Reshaping a minibinder against CheW

The surface that this minibinder covers on CheW, a chemotaxis protein from Bacillales, spans strands, loops and helices, and mixes hydrophobic side chains with polar and charged ones. The 75-residue binder meets it mainly through its first and third helices.

Target sequence: MLAEVFKAVIFRVGDEEYGLHIDHVLSIERMQPVTTVPKMPEYVKGVIHLRGIVTPIIELRKALLQSDVEENDDTRIIAVKVDGQPIGLVVDEATDVIDIPLDSIQKLNYGHYDVSFLLGVAKLNDRLLVLIDINNLLRNITSIDEWKNAMS

Starting binder sequence: SFEMKRLPLNLIREFKNLHYAKKKAGLSGITFDEIDRVVEAQAEKEGIKSEKSKQIGREFLRANRDQLLDVLDRN

This is the structural model for those sequences.
């Protein structure tokens, strides 16, 4: 019998760990200079050229926690593909790729919250992992159409 | 804006922090009164004054208390 898994890239933002499905991930990069772009939301750091493609860079610590980013040697850019567009996510650390058994993921009752991006929680060792759908997260933070219009 | 999207994530974090603090003190379980205090404290920290928003947060943690404890108590 085959065990179904969520193959996750694990990353840290602040003191919390998150997972997103590896199928969305294009690459994990070290920090590089980011070109600022006017008239973007505050969580947008700017753009880089990634494999010939102009890629907007989102500071996840600012988007999720509304706190300042303290970049260091562990800081990474996770490049993801969202609705056919590459987007870079600045995270405090990107540590692992692991298989999470689907039956170990605890789904939550979200009630009146519109948090379809929150797939559930799982435990890794002694730490809680928050599993996210990156497409839904980015749509809940901002409109993909707004980003397309700004980049045109 | 992002404020109402962040609150459930922040509430999960604070529930987890309370759980581990109680475990370190040799205690277990989290009561609805403790949940209500977690929600009130986090709402104050985020500047959320709406009683409706706080009630949504209380209902969220209360509805998920047992599931969250079950996950947090796994090996």
């Amino acid at each position: 019998m085959l065990a179904e898994v969520f193959k996750a890239v694990i990353f840290r933002v602040g003191d919390e760990e998150y997972g997103l499905h590896i199928d969305h991930v294009l690459s994990i990069e070290r920090m590089q200079p980011v070109t600022t772009v006017p008239k973007m939301p505050e969580y947008v750091k700017g753009v880089i050229h990634l494999r010939g493609i102009v890629t907007p860079i989102i500071e996840l610590r600012k988007a999720l926690l509304q706190s300042d980013v303290e970049e260091n040697d562990d800081t990474r850019i996770i490049a993801v593909k969202v609705d056919g567009q590459p987007i870079g996510l600045v995270v405090d650390e990107a540590t692992d790729v692991i298989d999470i058994p689907l039956d170990s993921i605890q789904k939550l009752n979200y009630g009146h919250y519109d948090v379809s991006f929150l797939l559930g929680v799982a435990k890794l060792n002694d730490r809680l992992l928050v599993l996210i759908d990156i497409n839904n997260l980015l749509r809940n933070i901002t409109s993909i159409d707004e980003w397309k219009n700004a980049m045109s | 804006s992002f404020e109402m999207k962040r609150l459930p994530l922040n509430l999960i974090r604070e529930f987890k922090n309370l759980h581990y603090a109680k475990k370190k003190a040799g205690l277990s379980g989290i009561t609805f009164d403790e949940i209500d205090r977690v929600v009130e404290a986090q709402a104050e920290k985020e500047g959320i004054k709406s009683e409706k928003s706080k009630q949504i947060g209380r209902e969220f943690l209360r509805a998920n208390r047992d599931q969250l404890l079950d996950v947090l108590d796994r090996n």

All structures here are computed, and each effect comes from comparing predicted interfaces rather than from measurement. Every trial alters the baseline, meaning the best design so far, and is judged against it.

Trial 1 changes K to W at position 16, in the first helix, and R to Y at position 74, in the final loop. The predicted outcome is a less stable complex. W16 reaches the target's V121 but gives up lysine's salt bridge to the target's E16, while Y74 loses hydrogen bonds to the target's S104 and K123. Either loss could outweigh the added hydrophobic contact.

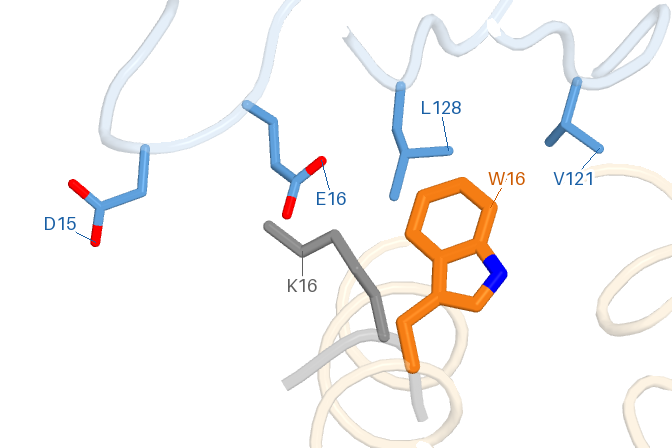
K to W at position 16 near target residues D15, E16, V121 and L128, with the old side chain gray, the new one orange and the target blue. Only one of the repeated predictions is pictured each time, with dashes for its possible hydrogen bonds; only those that persist from model to model count as bonds in the text.

Trial 2 changes M to R at position 4 and I to V at position 56, in the third helix. Predicted binding afterward is about the same. Position 4 only grazes the target's Y113 either way, and the shorter valine still rests against the target's H112 and Y113. The baseline stays.

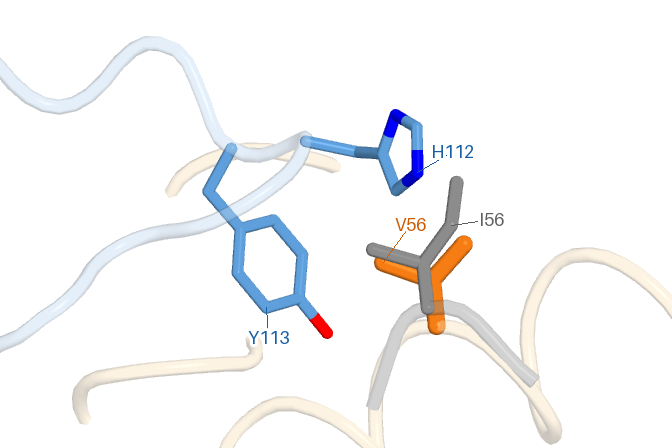
I to V at position 56, beside target residues H112 and Y113.

When trial 3 introduces A to G at position 63 and D to E at position 70, the modelled complex is tighter. Glycine drops alanine's faint contact with the target's N109, and the longer glutamate just reaches the target's Q106. These marginal contacts do not explain the gain. Both changes enter the baseline.

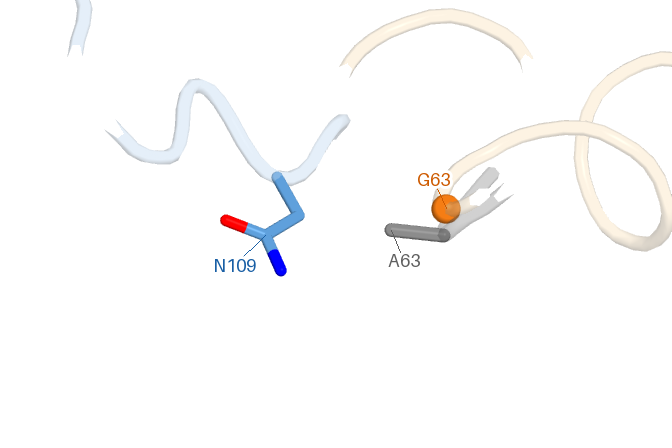
A to G at position 63, near target residue N109.

Once trial 4 changes V to T at position 71, the predicted interaction is undermined. Valine nestles among the target's Q106, V121, A122 and K123, whereas threonine holds only V121 and A122. The two side chains are similar in shape, so the likely trouble is a hydroxyl where the site favors a methyl group.

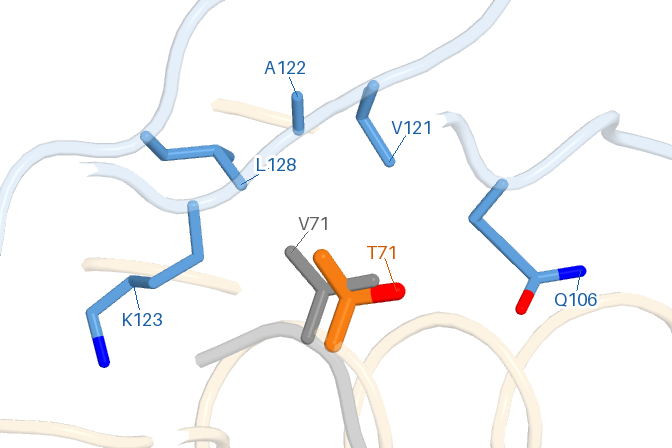
V to T at position 71, among target residues Q106, V121, A122, K123 and L128.

Trial 5 changes L to K at position 9 and K to P at position 16. The computed outcome is a greatly destabilized complex, with no reliable placement of the binder. In the baseline, L9 lies against the target's F117 and L118, and K16 pairs with the target's E16. Burying a charge and putting proline in a helix are both plausible causes.

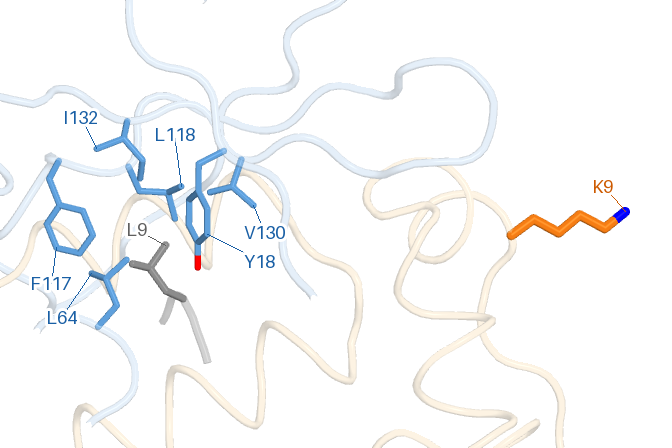
L to K at position 9, overlaid on the earlier pose, with target residues L64, F117, L118 and V130.

Trial 6 changes L to K at position 72, at the end of the third helix. Predicted binding is sharply reduced, and the binder's position becomes uncertain. Leucine covers the target's L128 while its backbone hydrogen-bonds to the target's K123. A positive charge probably suits neither the hydrophobic neighbor nor the positive one.

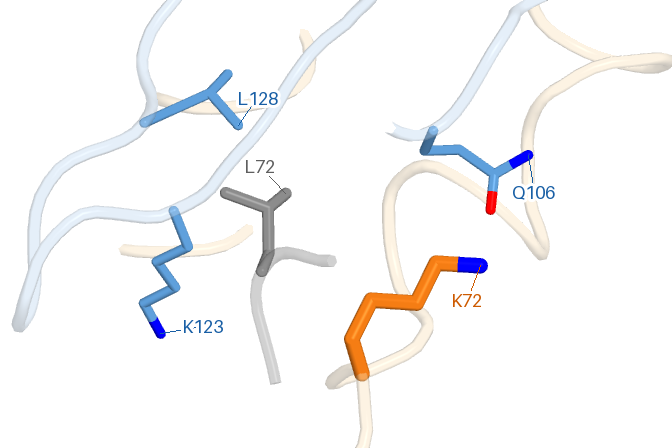
L to K at position 72, overlaid on the earlier pose, with target residues Q106, K123 and L128.

When trial 7 introduces R to Q at position 6 and E to L at position 70, the modelled complex is much weaker. Yet Q6 keeps arginine's contacts with the target's L64 and Q66 and adds a hydrogen bond to the backbone of the target's A63. L70 skims the target's Q106 as glutamate does. The contacts leave this drop unexplained.

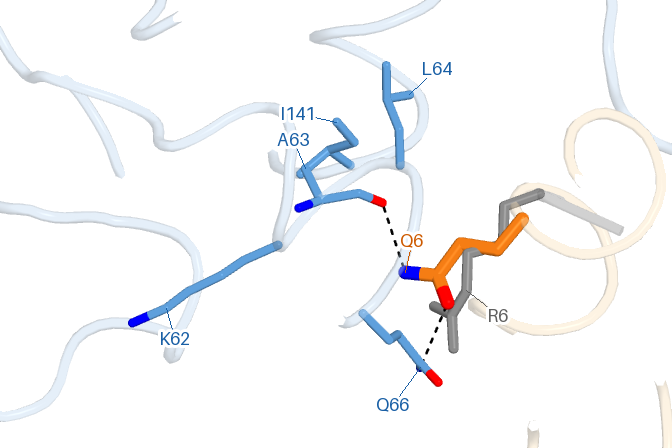
R to Q at position 6, near target residues A63, L64 and Q66.

Once trial 8 changes L to Q at position 72, the computed interaction is weakened. The backbone hydrogen bond to the target's K123 survives, but the packing against its L128 is gone. Together with trial 6, this suggests that the site favors a hydrophobic side chain and tolerates a neutral polar one better than a positive charge.

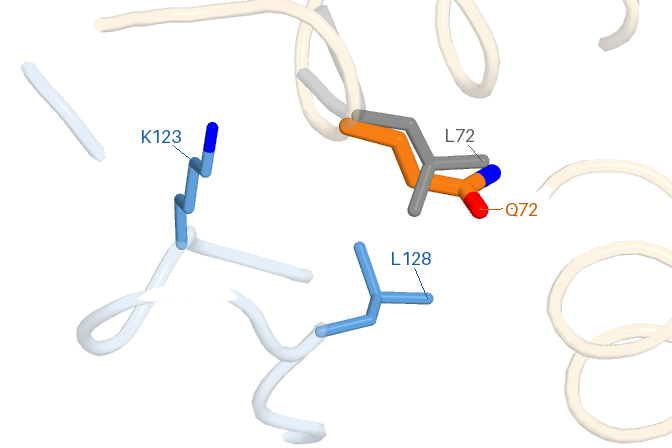
L to Q at position 72, beside target residues K123 and L128.

Trial 9 changes N to S at position 64, in the third helix. The predicted outcome is a more stable complex. Serine keeps the contact with the target's L108 and the hydrogen bond to its N109 backbone, though it no longer presses against N109. Elsewhere, the binder's F2 gains the target's A63 and L137, so the smaller residue may let the binder settle differently. S64 joins the baseline.

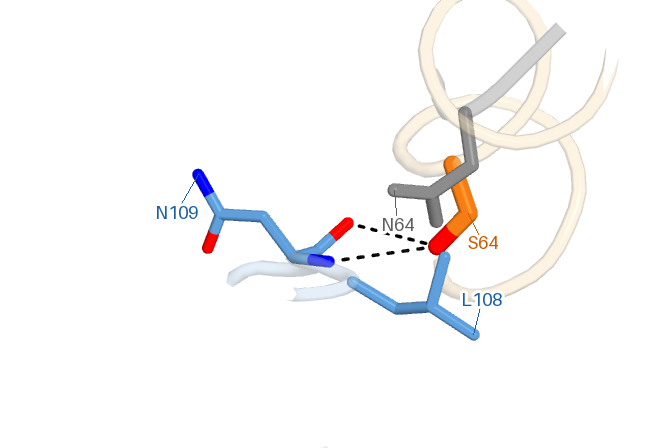
N to S at position 64, beside target residues L108 and N109.

Trial 10 changes P to L at position 8 and E to Q at position 14. Predicted binding is improved. Proline touches the target's Y113, while leucine reaches F117 as well and generally suits a helix better. Position 14 has no lasting target contact either way, but the binder's nearby R13 and N17 now engage the target's D15, perhaps helped by the removal of a negative charge. Either change could be responsible, and both carry forward.

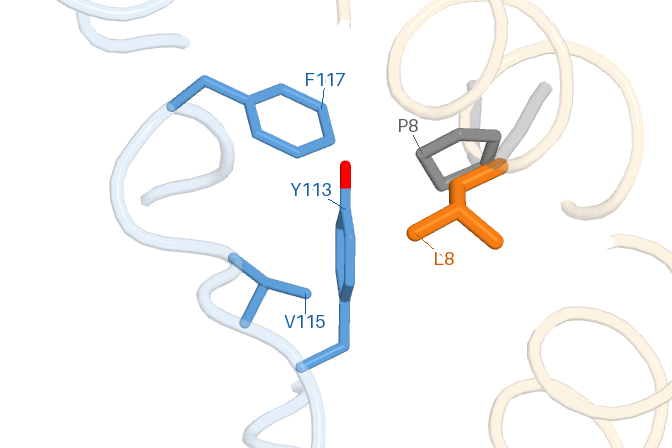
P to L at position 8, with target residues Y113, V115 and F117.

When trial 11 introduces E to I at position 59, in the third helix, the modelled complex is far weaker. Isoleucine still leans on the target's Y110 but cannot hydrogen-bond to it as glutamate does. Farther away, the binder's R13 loses its salt bridge and N17 its hydrogen bond to the target's D15.

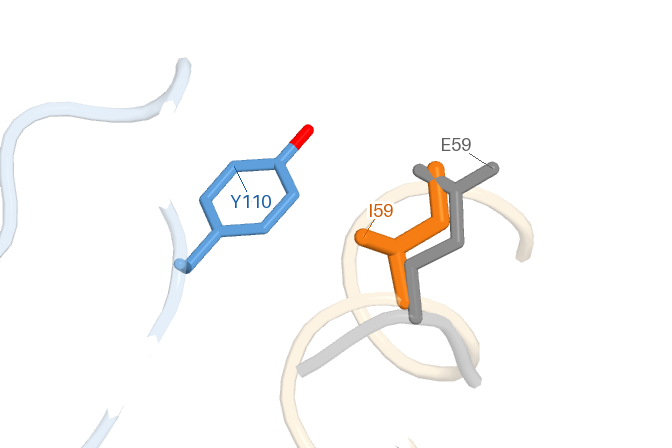
E to I at position 59, beside target residue Y110.

Once trial 12 changes E to Q at position 59, the predicted interaction is roughly preserved, and the baseline stays. Glutamine makes no steady contact with the target, so the hydrogen bond to its Y110 appears dispensable. The penalty in trial 11 therefore more likely comes from isoleucine itself, a branched, nonpolar residue in a spot that accepts flexible polar ones.

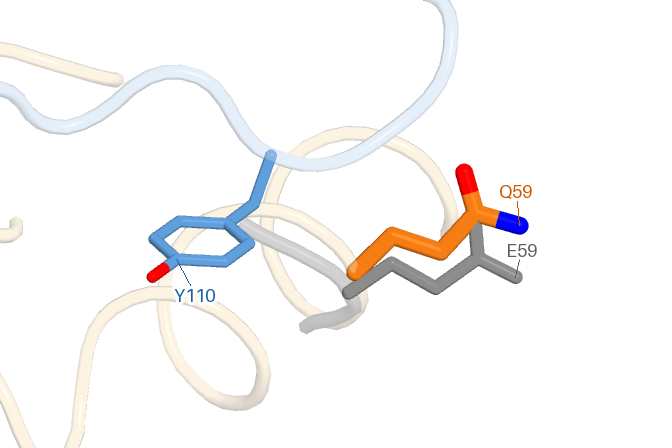
E to Q at position 59, beside target residue Y110.

Trial 13 changes F to Y at position 2 and R to E at position 13. The computed outcome is a destabilized complex. Tyrosine keeps the target's I141 but loses its A63. E13 replaces a salt bridge to the target's D15 with a negative charge close to both D15 and E16. Repulsion is a likely contributor, although the trial does not separate the changes.

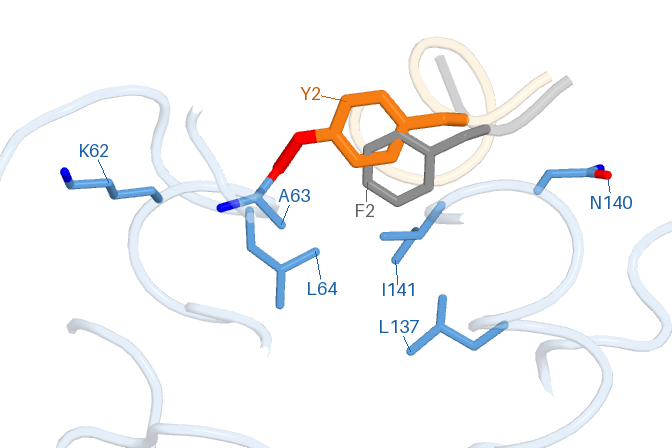
F to Y at position 2, with target residues A63, L64, L137 and I141.

Trial 14 changes L to S at position 9 and R to P at position 13. Predicted binding is reduced. Serine loses leucine's packing against the target's F117 and only brushes its L64. Proline still touches the target's E16, but forfeits the salt bridge to D15 and may strain the helix.

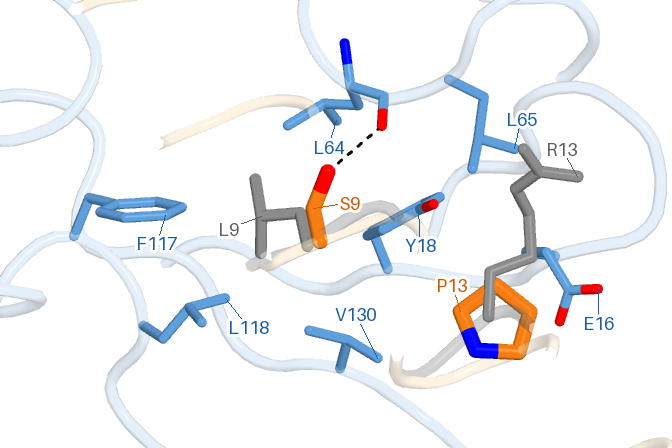
L to S at position 9 and R to P at position 13, with target residues E16, L64 and F117.

When trial 15 introduces F to L at position 2 and E to F at position 70, the modelled complex is weaker. L2 keeps the target's I141 and trades its A63 for Y43, while F70 hardly reaches the target's Q106. The binder's N17 also loses its bond to the target's D15. These small shifts point to no clear cause.

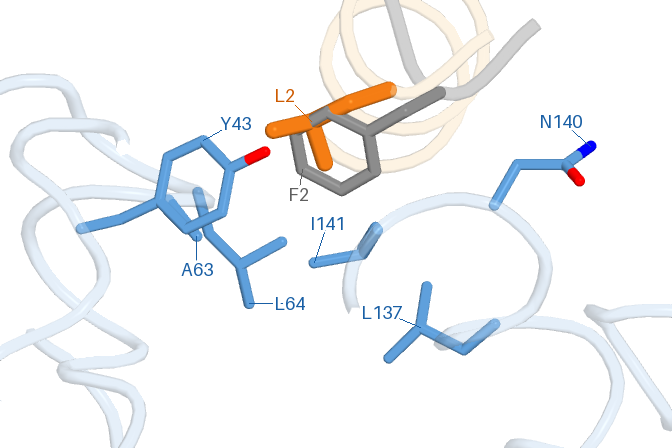
F to L at position 2, with target residues Y43, A63 and I141.

Once trial 16 changes F to E at position 2 and K to I at position 16, the predicted interaction is severely undermined. Glutamate gives up phenylalanine's packing against the target's A63 and I141. Isoleucine retains the target's L128 but loses lysine's bonds to its E16 and D15. Each change plausibly mismatches its site, one adding charge at a hydrophobic patch and the other removing it at an acidic one.

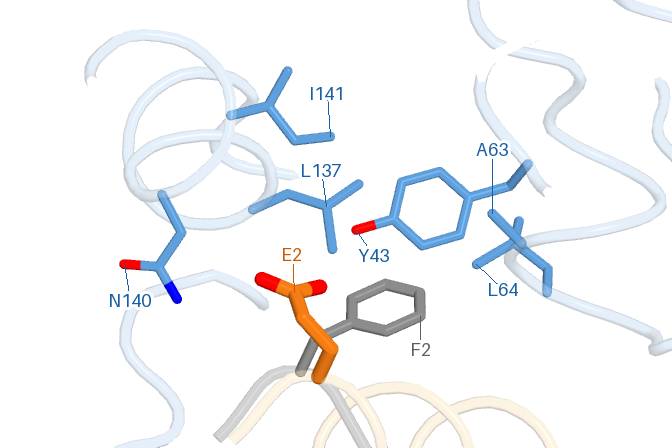
F to E at position 2, with target residues Y43, A63, L137, N140 and I141.

Trial 17 changes M to W at position 4 and N to W at position 10. The computed outcome is a much less stable complex. Position 4 moves from the target's Y113 to its V115, and position 10 exchanges a hydrogen bond to the target's L64 backbone for contact with L65. The binder's F2 and K5 shift partners too, suggesting that the bulky rings disturb how the first helix sits.

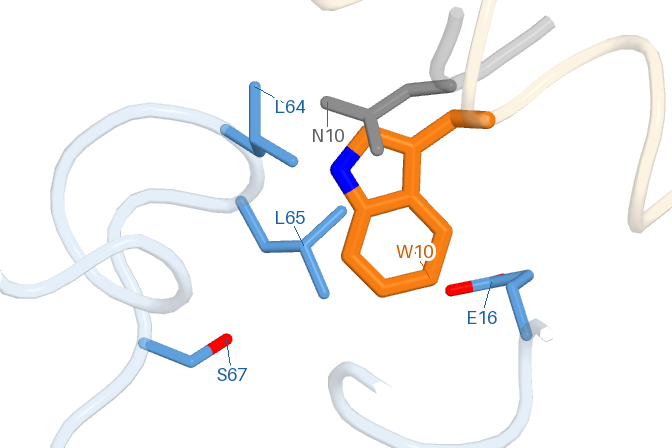
N to W at position 10, with target residues E16, L64, L65 and S67.

Trial 18 changes K to I at position 5 and Q to Y at position 67. Predicted binding is reduced. I5 keeps the target's F117 and L137 and adds N140, but loses lysine's hydrogen bond to the N136 backbone. Y67 spreads from the target's Q106 onto L108 and N109. The broader packing brings no net gain, possibly because of the lost hydrogen bond.

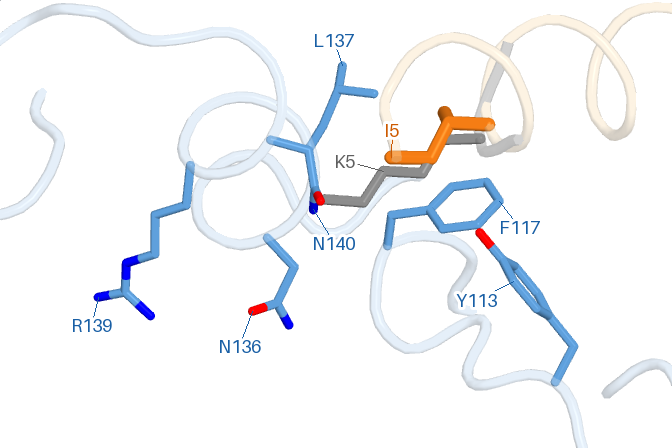
K to I at position 5, with target residues F117, N136, L137 and N140.

The best design is the baseline reached in trial 10, which is predicted to bind far better than the start, with a confidently modelled interface. It carries P to L at position 8, E to Q at position 14, A to G at position 63, N to S at position 64 and D to E at position 70.

Final binder sequence: SFEMKRLLLNLIRQFKNLHYAKKKAGLSGITFDEIDRVVEAQAEKEGIKSEKSKQIGREFLRGSRDQLLEVLDRN

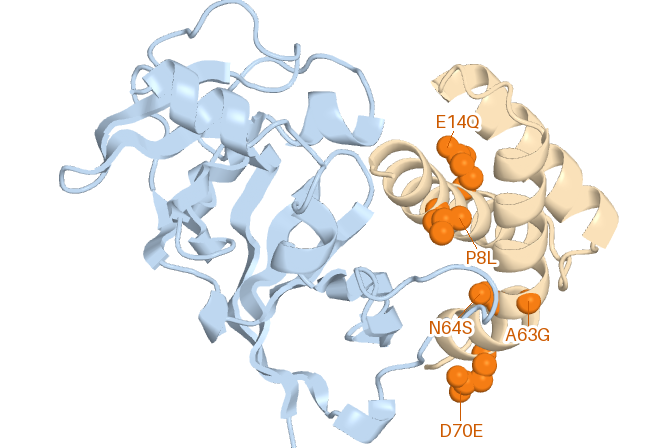
The final complex, with the target pale blue, the binder pale orange and side chains that differ from the start as orange spheres.

Against CheW, the predictions favor a hydrophobic center with well-matched polar edges. The clearest evidence, from single changes, supports nonpolar binder residues V71 and L72 over the target's V121 to K123 and L128, a small serine at position 64, and glutamate or glutamine at position 59. The binder's I12, F60 and L68, never varied, cover the target's L108.

Paired changes point less firmly to the binder's F2 against the target's I141, and to leucines at positions 8 and 9 against its F117. They also favor positive residues at positions 13 and 16, facing the target's acidic D15 and E16, and keeping the hydrogen bonds made by the binder's K5, N10 and R74. The predictions argue against polar or charged residues at the hydrophobic contacts, negative charge facing the acidic patch, proline within the first helix, isoleucine at position 59, and bulky nonpolar groups that cost a hydrogen bond or salt bridge.